Minibinder designs against dihydrofolate reductase from Bacteroidales bacterium

Target sequence: MNNIRNITLIAVVGNHFELGYQNRLLCHLPKDLHHFKSLTLNHTVVMGRKTWDSLPIKPLPQRRNIVLSRRQQLTLSGAEVFNSINEILAATQNEPELFIIGGASIYQLFLPLANKLHLTRVLSDFRADVYFPEIDFNAWQLVHEAKVPKEKENPYNFTFQTYEAKATID

Starting binder sequence: MEEAQKYVEKKLKKIIKKLGIDEKDVNPFLFPQNEGKYWKAALIDKKTNEIVKIINLKYDPEEQ

All structures and binding outcomes described here are computational predictions, and none has been measured.

Round 1 makes the substitutions E9Y, Y38F and A42Y in the starting binder. E9, in the helix, rests against target M1. On the second strand, Y38 lies against target A167 and I169, and A42 grazes target L113. Together the changes make for a much worse predicted binder, and the starting design remains the incumbent. The variant cannot be placed on the target with confidence. A tyrosine may be too large for the space at position 42, but the three effects cannot be separated.

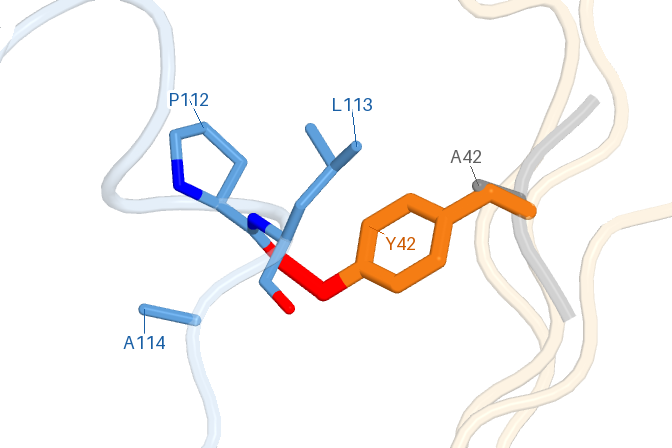
A42Y beside target P112, L113 and A114, with the old side chain in gray, the new one in orange and target residues in blue. Dashes in these pictures mark polar contacts in a single prediction; only those that persist from model to model count as bonds in the text.

Round 2 tries N49D, in a binder loop where the asparagine hydrogen bonds to target S84 and N86. With this substitution, recognition of the target is predicted to improve, and the variant becomes the incumbent. D49 forms a salt bridge with target R70, sits against S84 and I85, and hydrogen bonds to N86 and to the backbone of I85 and N86. The site probably suits a carboxylate, which can accept bonds from backbone NH groups while pairing with the nearby arginine.

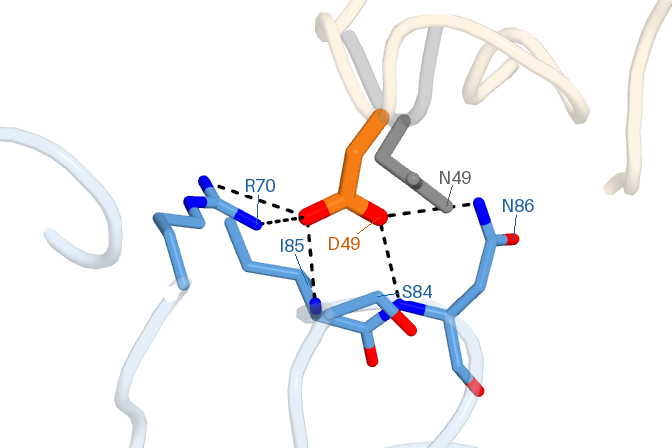
N49D with target R70, S84, I85 and N86.

Round 3 combines P28T, F29W and N56H. On the binder's first strand, P28 has no lasting target contact in the incumbent, and F29 lies against target N86 and L89. On the third strand, N56 runs along target T168, I169 and D170, hydrogen bonding to T168 and D170. The predicted verdict is beneficial, and all three are carried forward. T28 stays clear of the target, and H56 reproduces the asparagine's contacts. W29 adds a hydrogen bond to target N86 and reaches A90. Its larger ring and indole NH are a plausible source of the gain, though no substitution is tested alone.

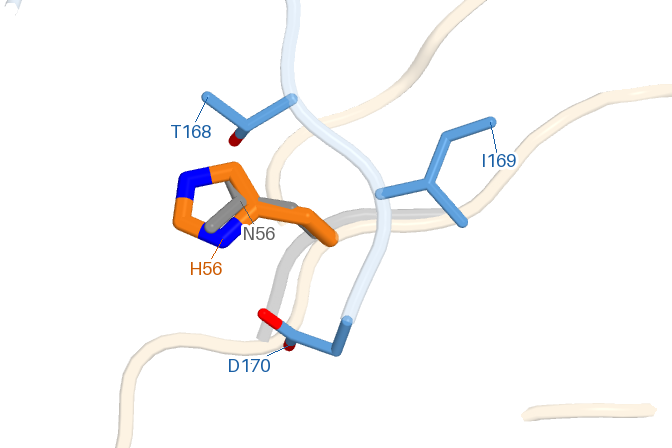
N56H with target T168, I169 and D170.

Round 4 introduces W29Y, D49G and H56I. These replace the binder's ring over target N86, L89 and A90, its partner for target R70, and its link to target T168 through D170. Incorporating them is expected to reduce affinity sharply, so the incumbent stands. Y29 still bonds to target N86 and touches N2 and L89, but misses A90. G49 loses the salt bridge and backbone bonds, and I56 makes no lasting contact. With three sites weakened at once, the cost may well be shared.

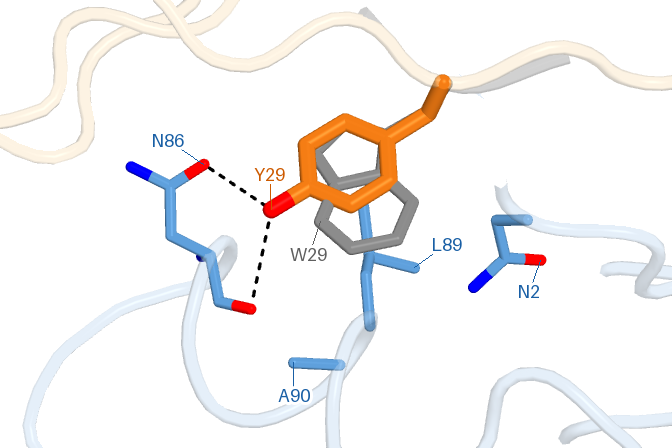
W29Y with target N2, N86, L89 and A90.

Round 5 pairs T28D with D49G. Binder T28 has no regular target partner, while D49 holds target R70 and the backbone of I85 and N86. The pair makes for a far worse predicted binder and is dropped. D28 also stays off the target, and G49 only skims S84 and I85. The missing carboxylate at 49 is the likeliest cause, although an indirect effect of D28 cannot be excluded.

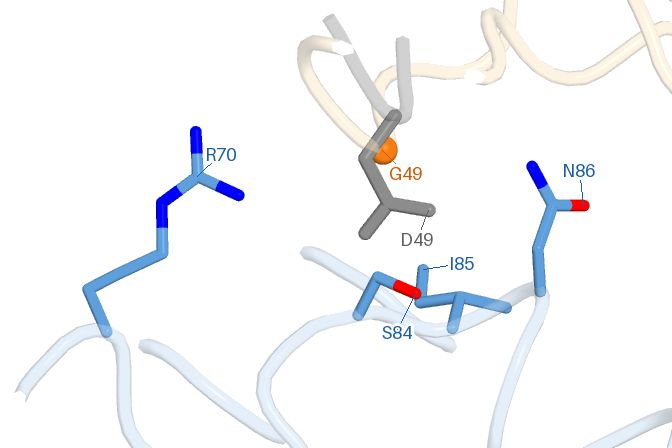
D49G with target R70, S84, I85 and N86.

Round 6 tests T28Q, K46R and H56Y. Binder T28 is out of contact, loop residue K46 brushes target N86, and H56 hydrogen bonds to target T168 and D170. Recognition is predicted to stay about the same, and the incumbent is kept. Q28 and R46 make only glancing contacts, with target M1 and N86 respectively. Y56 leans on T168 but loses the hydrogen bonds. This suggests that the polar network at 56 matters less than its appearance implies, unless the other changes compensate.

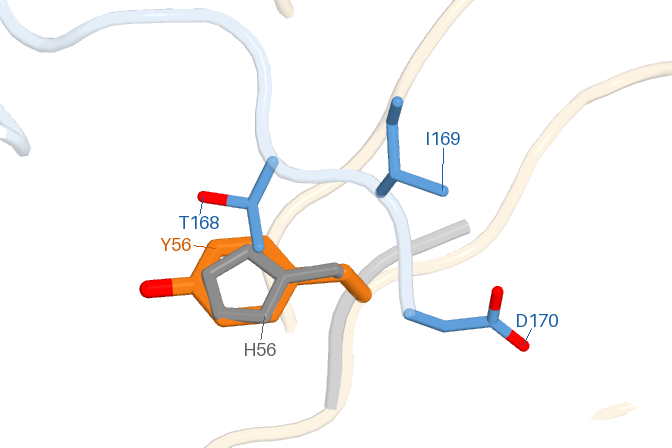
H56Y with target T168, I169 and D170.

Round 7 makes M1N, W29E and D49S. The binder's own M1 has no stable target contact, W29 covers target N86, L89 and A90, and D49 pairs with target R70. The predicted verdict is strongly detrimental, and none is kept. No reliable binding arrangement emerges. Glutamate is presumably a poor match for the nonpolar surface of L89 and A90, and serine cannot supply the charge that R70 pairs with.

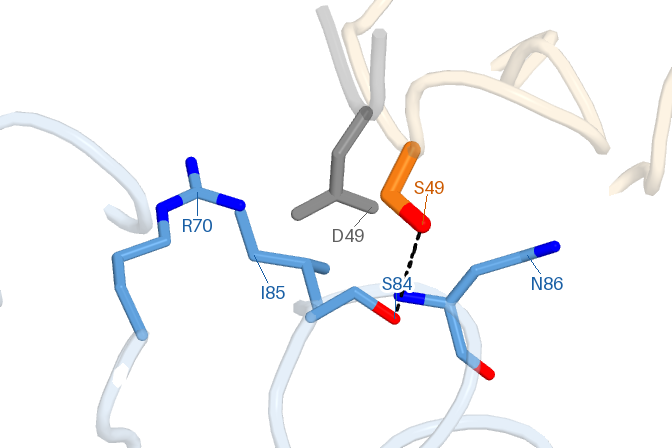
D49S with target R70, S84, I85 and N86.

Round 8 changes the binder's helix with Q5H and V8T. Q5 lightly touches target M1 and N3, and V8 has no consistent contact. Incorporating the pair is predicted to boost affinity, and it joins the incumbent. H5 settles against target M1, while T8 remains off the interface. Nearby, binder L30 gains a backbone hydrogen bond to target N2, F31 meets N2 and P32 meets R5, although F31 loses L113. The target's N-terminal segment may be better seated, but neither substitution can take sole credit.

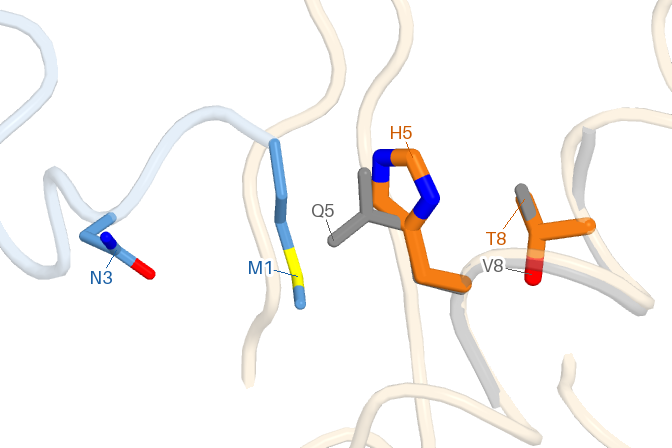
Q5H and V8T with target M1 and N3.

Round 9 tries Y38L and I54L. Binder Y38 rests on target A167 and I169, and I54, on the third strand, rests on target P112. The result is a worse predicted binder, so the incumbent holds. Both leucines keep the same partners, and the only loss is between binder P32 and target R5. The contacts do little to explain the decline. Leucine may fill these sites less well, or support the strands less well than tyrosine and isoleucine do.

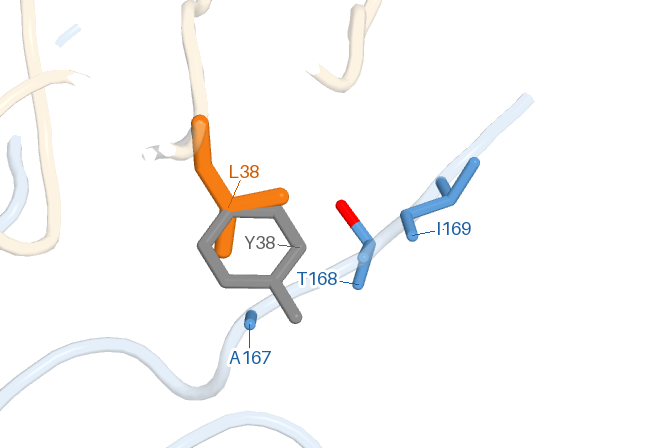
Y38L with target A167, T168 and I169.

Round 10 combines D49L with I54F, replacing the binder's salt bridge to target R70 and its aliphatic contact with target P112. Recognition is expected to deteriorate severely, and both are discarded. The model finds no convincing placement. Leucine can neither pair with arginine nor accept backbone hydrogen bonds, which could account for much of the loss. The bulkier ring at 54 may add to it.

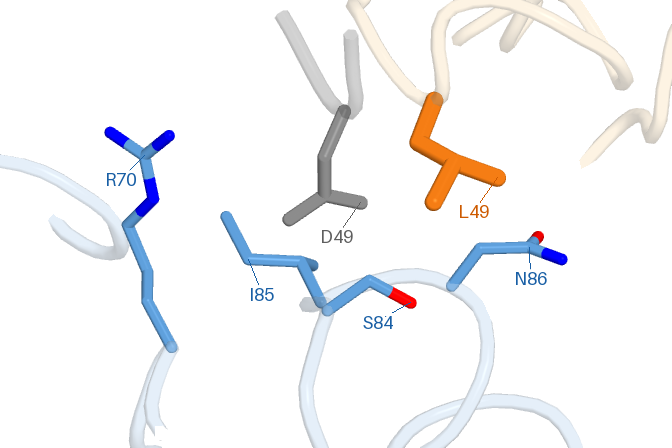
D49L with target R70, S84, I85 and N86.

Round 11 tests A42K alone, at the binder alanine that just reaches target L113. The predicted verdict is heavily detrimental, and A42 stays. Again the complex cannot be modelled with confidence. Since the tyrosine in round 1 accompanies the same outcome, this position probably has little room, and lysine would also bring a charge against a nonpolar patch. A residue with hardly any contact can still be tightly constrained.

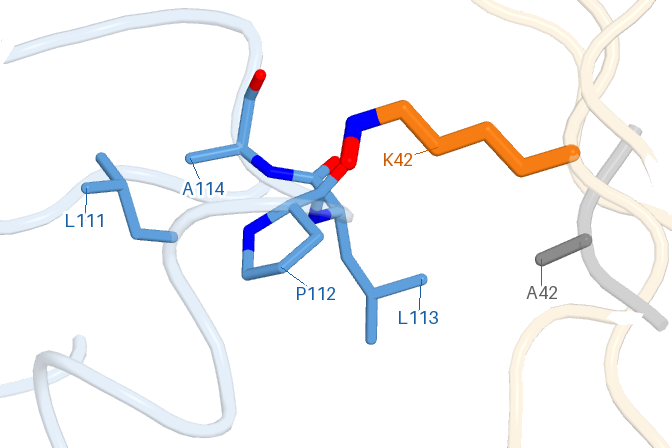
A42K with target L111, P112, L113 and A114.

Round 12 pairs K40Y with H56I. Binder K40, on the second strand, hydrogen bonds to the backbone of target P112 and A114, and H56 lies along target T168 to D170. Incorporating the two is predicted to cut affinity steeply, so neither is adopted. Y40 touches target L113 and bonds to its backbone instead, while I56 only grazes A167. Binder Y38 and I54 lose their partners, and Q33 picks up target R5, N115 and T168. The binder appears to shift, perhaps because tyrosine cannot bridge two backbone carbonyls as a lysine amine can.

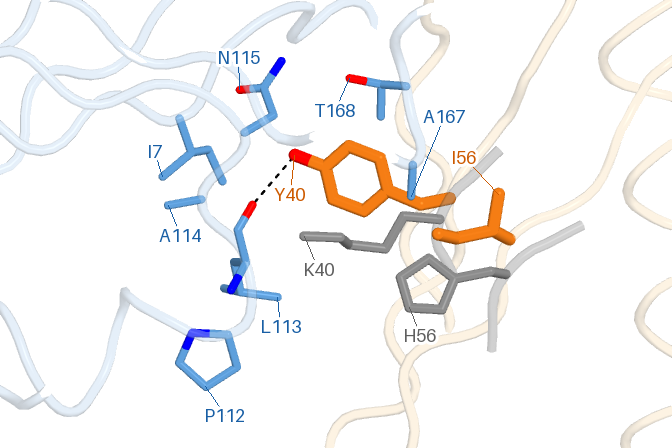
K40Y and H56I with target P112, L113, A114, N115, A167 and T168.

Round 13 introduces Y38M and I55N. Binder Y38 spans target A167 and I169, and I55, on the third strand, brushes target D170. These make for a worse predicted binder, and the incumbent is unchanged. N55 gains a hydrogen bond to D170, but M38 keeps only I169. Binder H56 loses its packing against I169 and D170, and K58 loses I169. One new polar bond apparently does not repay the looser fit around the target's C-terminus.

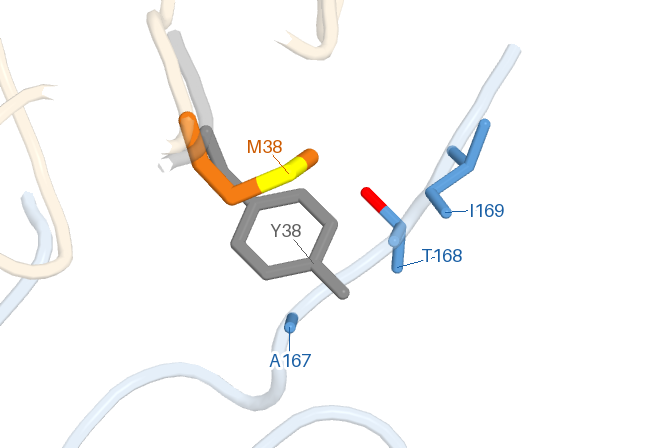
Y38M with target A167, T168 and I169.

Round 14 makes N27D, W29Y and D49N. All three binder residues hydrogen bond to target N86, with N27 doing so from the first strand. W29 also covers target L89 and A90, and D49 pairs with R70. Recognition is predicted to deteriorate greatly, and the set is rejected. D27 and Y29 still bond to N86, but Y29 misses A90, and N49 loses the salt bridge and backbone bonds. Binder F31 and D45 also lose contacts. Undoing round 2 likely contributes, as the amide matches aspartate's size but lacks its charge.

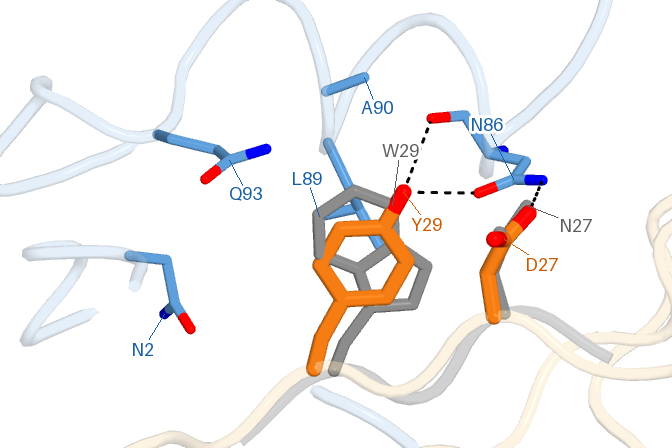
W29Y and N27D with target N2, N86, L89, A90 and Q93.

Round 15 tries W29Y, D49N and H56T, at the binder sites facing target N86 to A90, R70, and T168 to D170 respectively. The predicted verdict is detrimental, and the incumbent stays. Y29 again falls short of A90, N49 bonds to target S84 and N86 without engaging R70, and T56 keeps T168 and I169 but not D170. The decline is milder than in round 14, which hints that N27D carries a cost, though the variants also differ at 56.

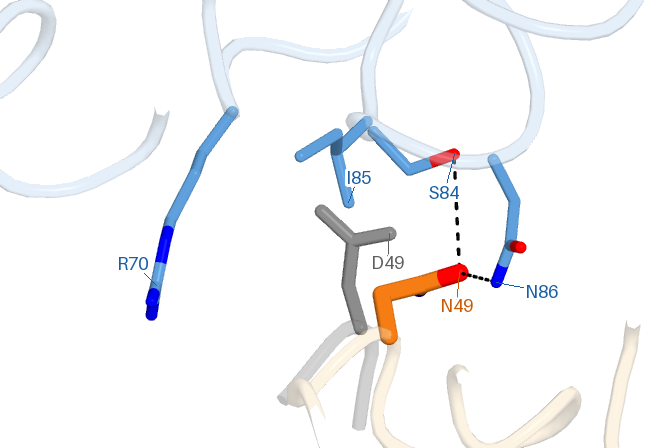
D49N with target R70, S84, I85 and N86.

Round 16 combines E2L, N27L and I55V. Binder E2, in the helix, lies against target M1, N27 hydrogen bonds to target N86, and I55 skims target D170. Incorporating these is expected to reduce affinity, and they are set aside. V55 behaves much like isoleucine, and L27 touches N86 but cannot bond to it. L2 leaves target M1, and binder H5, L30 and F31 lose their round 8 contacts with target M1 and N2. Either the lost hydrogen bond or the loosened N-terminus could be responsible.

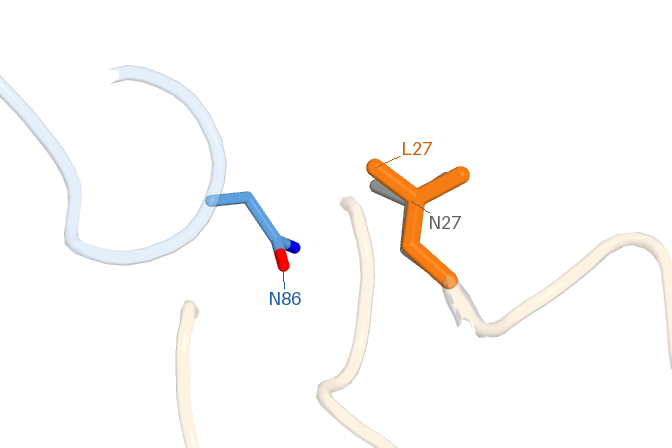
N27L with target N86.

Round 17 pairs E2Q with W29Y. Binder E2 contacts target M1, and W29 lies across target N86, L89 and A90. The pair makes for a worse predicted binder and is not retained. Q2 keeps only a faint contact with M1, and Y29 bonds to N86 and touches L89 but not A90. Every variant carrying Y29 declines, here even with D49 present. That points to the value of tryptophan's broader ring, although E2Q may share the blame.

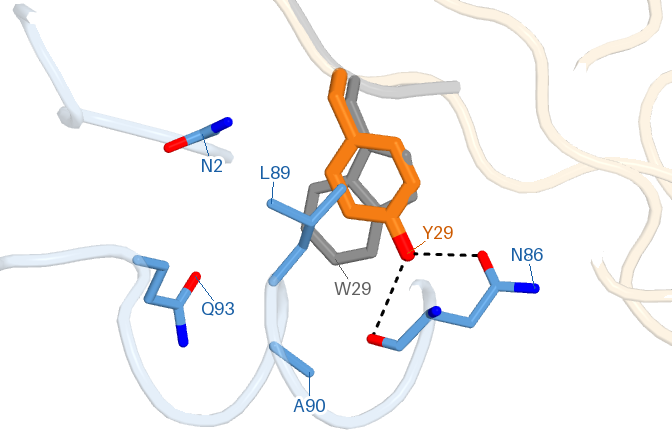
W29Y with target N2, N86, L89, A90 and Q93.

Round 18 tests I51V, in a binder loop where the isoleucine lies against target P112 and L113. Recognition is predicted to deteriorate, so I51 is kept. V51 reaches only P112, and binder I44 picks up contact with L113. Removing a single methyl group probably leaves this nonpolar patch underfilled.

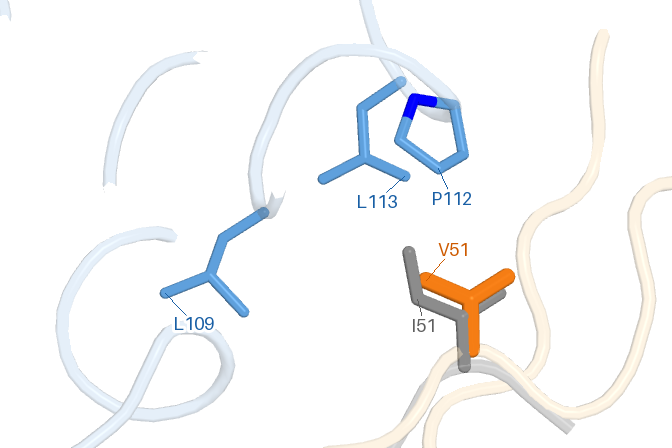
I51V with target L109, P112 and L113.

The best design overall is the incumbent from round 8, carrying Q5H, V8T, P28T, F29W, N49D and N56H. Its interface is modelled with confidence, and it is predicted to bind far better than the starting design.

Final binder sequence: MEEAHKYTEKKLKKIIKKLGIDEKDVNTWLFPQNEGKYWKAALIDKKTDEIVKIIHLKYDPEEQ

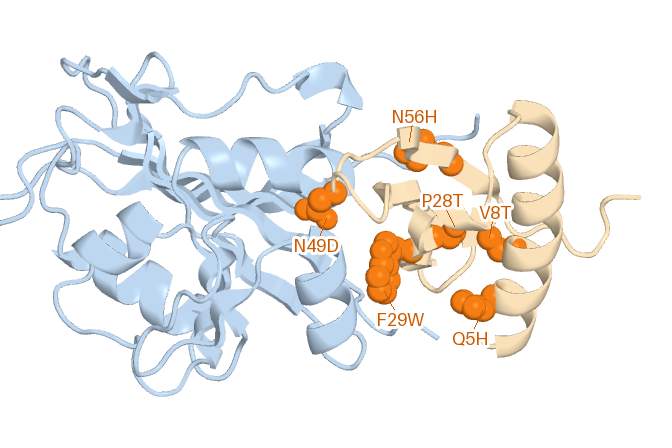
The whole final complex, with the target in pale blue, the binder in pale orange and the side chains that differ from the start as orange spheres.

The predictions most clearly favor an aspartate at binder position 49, pairing with target R70 and the backbone of I85 and N86. Every variant that gives it up fares worse. Beside it, they favor asparagine at 27 for target N86 and tryptophan at 29 for N86, L89 and A90. Around target P112 to A114, they favor isoleucine at 51 and alanine at 42, and, on less direct evidence, lysine at 40 and isoleucine at 54.

At the target's C-terminus, the predictions favor tyrosine at binder position 38. Histidine suits 56, where tyrosine appears tolerated and isoleucine appears only in much poorer designs. At the target's N-terminus, the favored design uses binder E2 and H5 against M1, and L30, F31 and P32 against N2, I4, I7 and R5. Many of these preferences come from grouped substitutions and remain tentative. The changes the predictions most clearly discourage are losing the charge at 49, putting a large side chain at 42 and trimming the side chain at 51.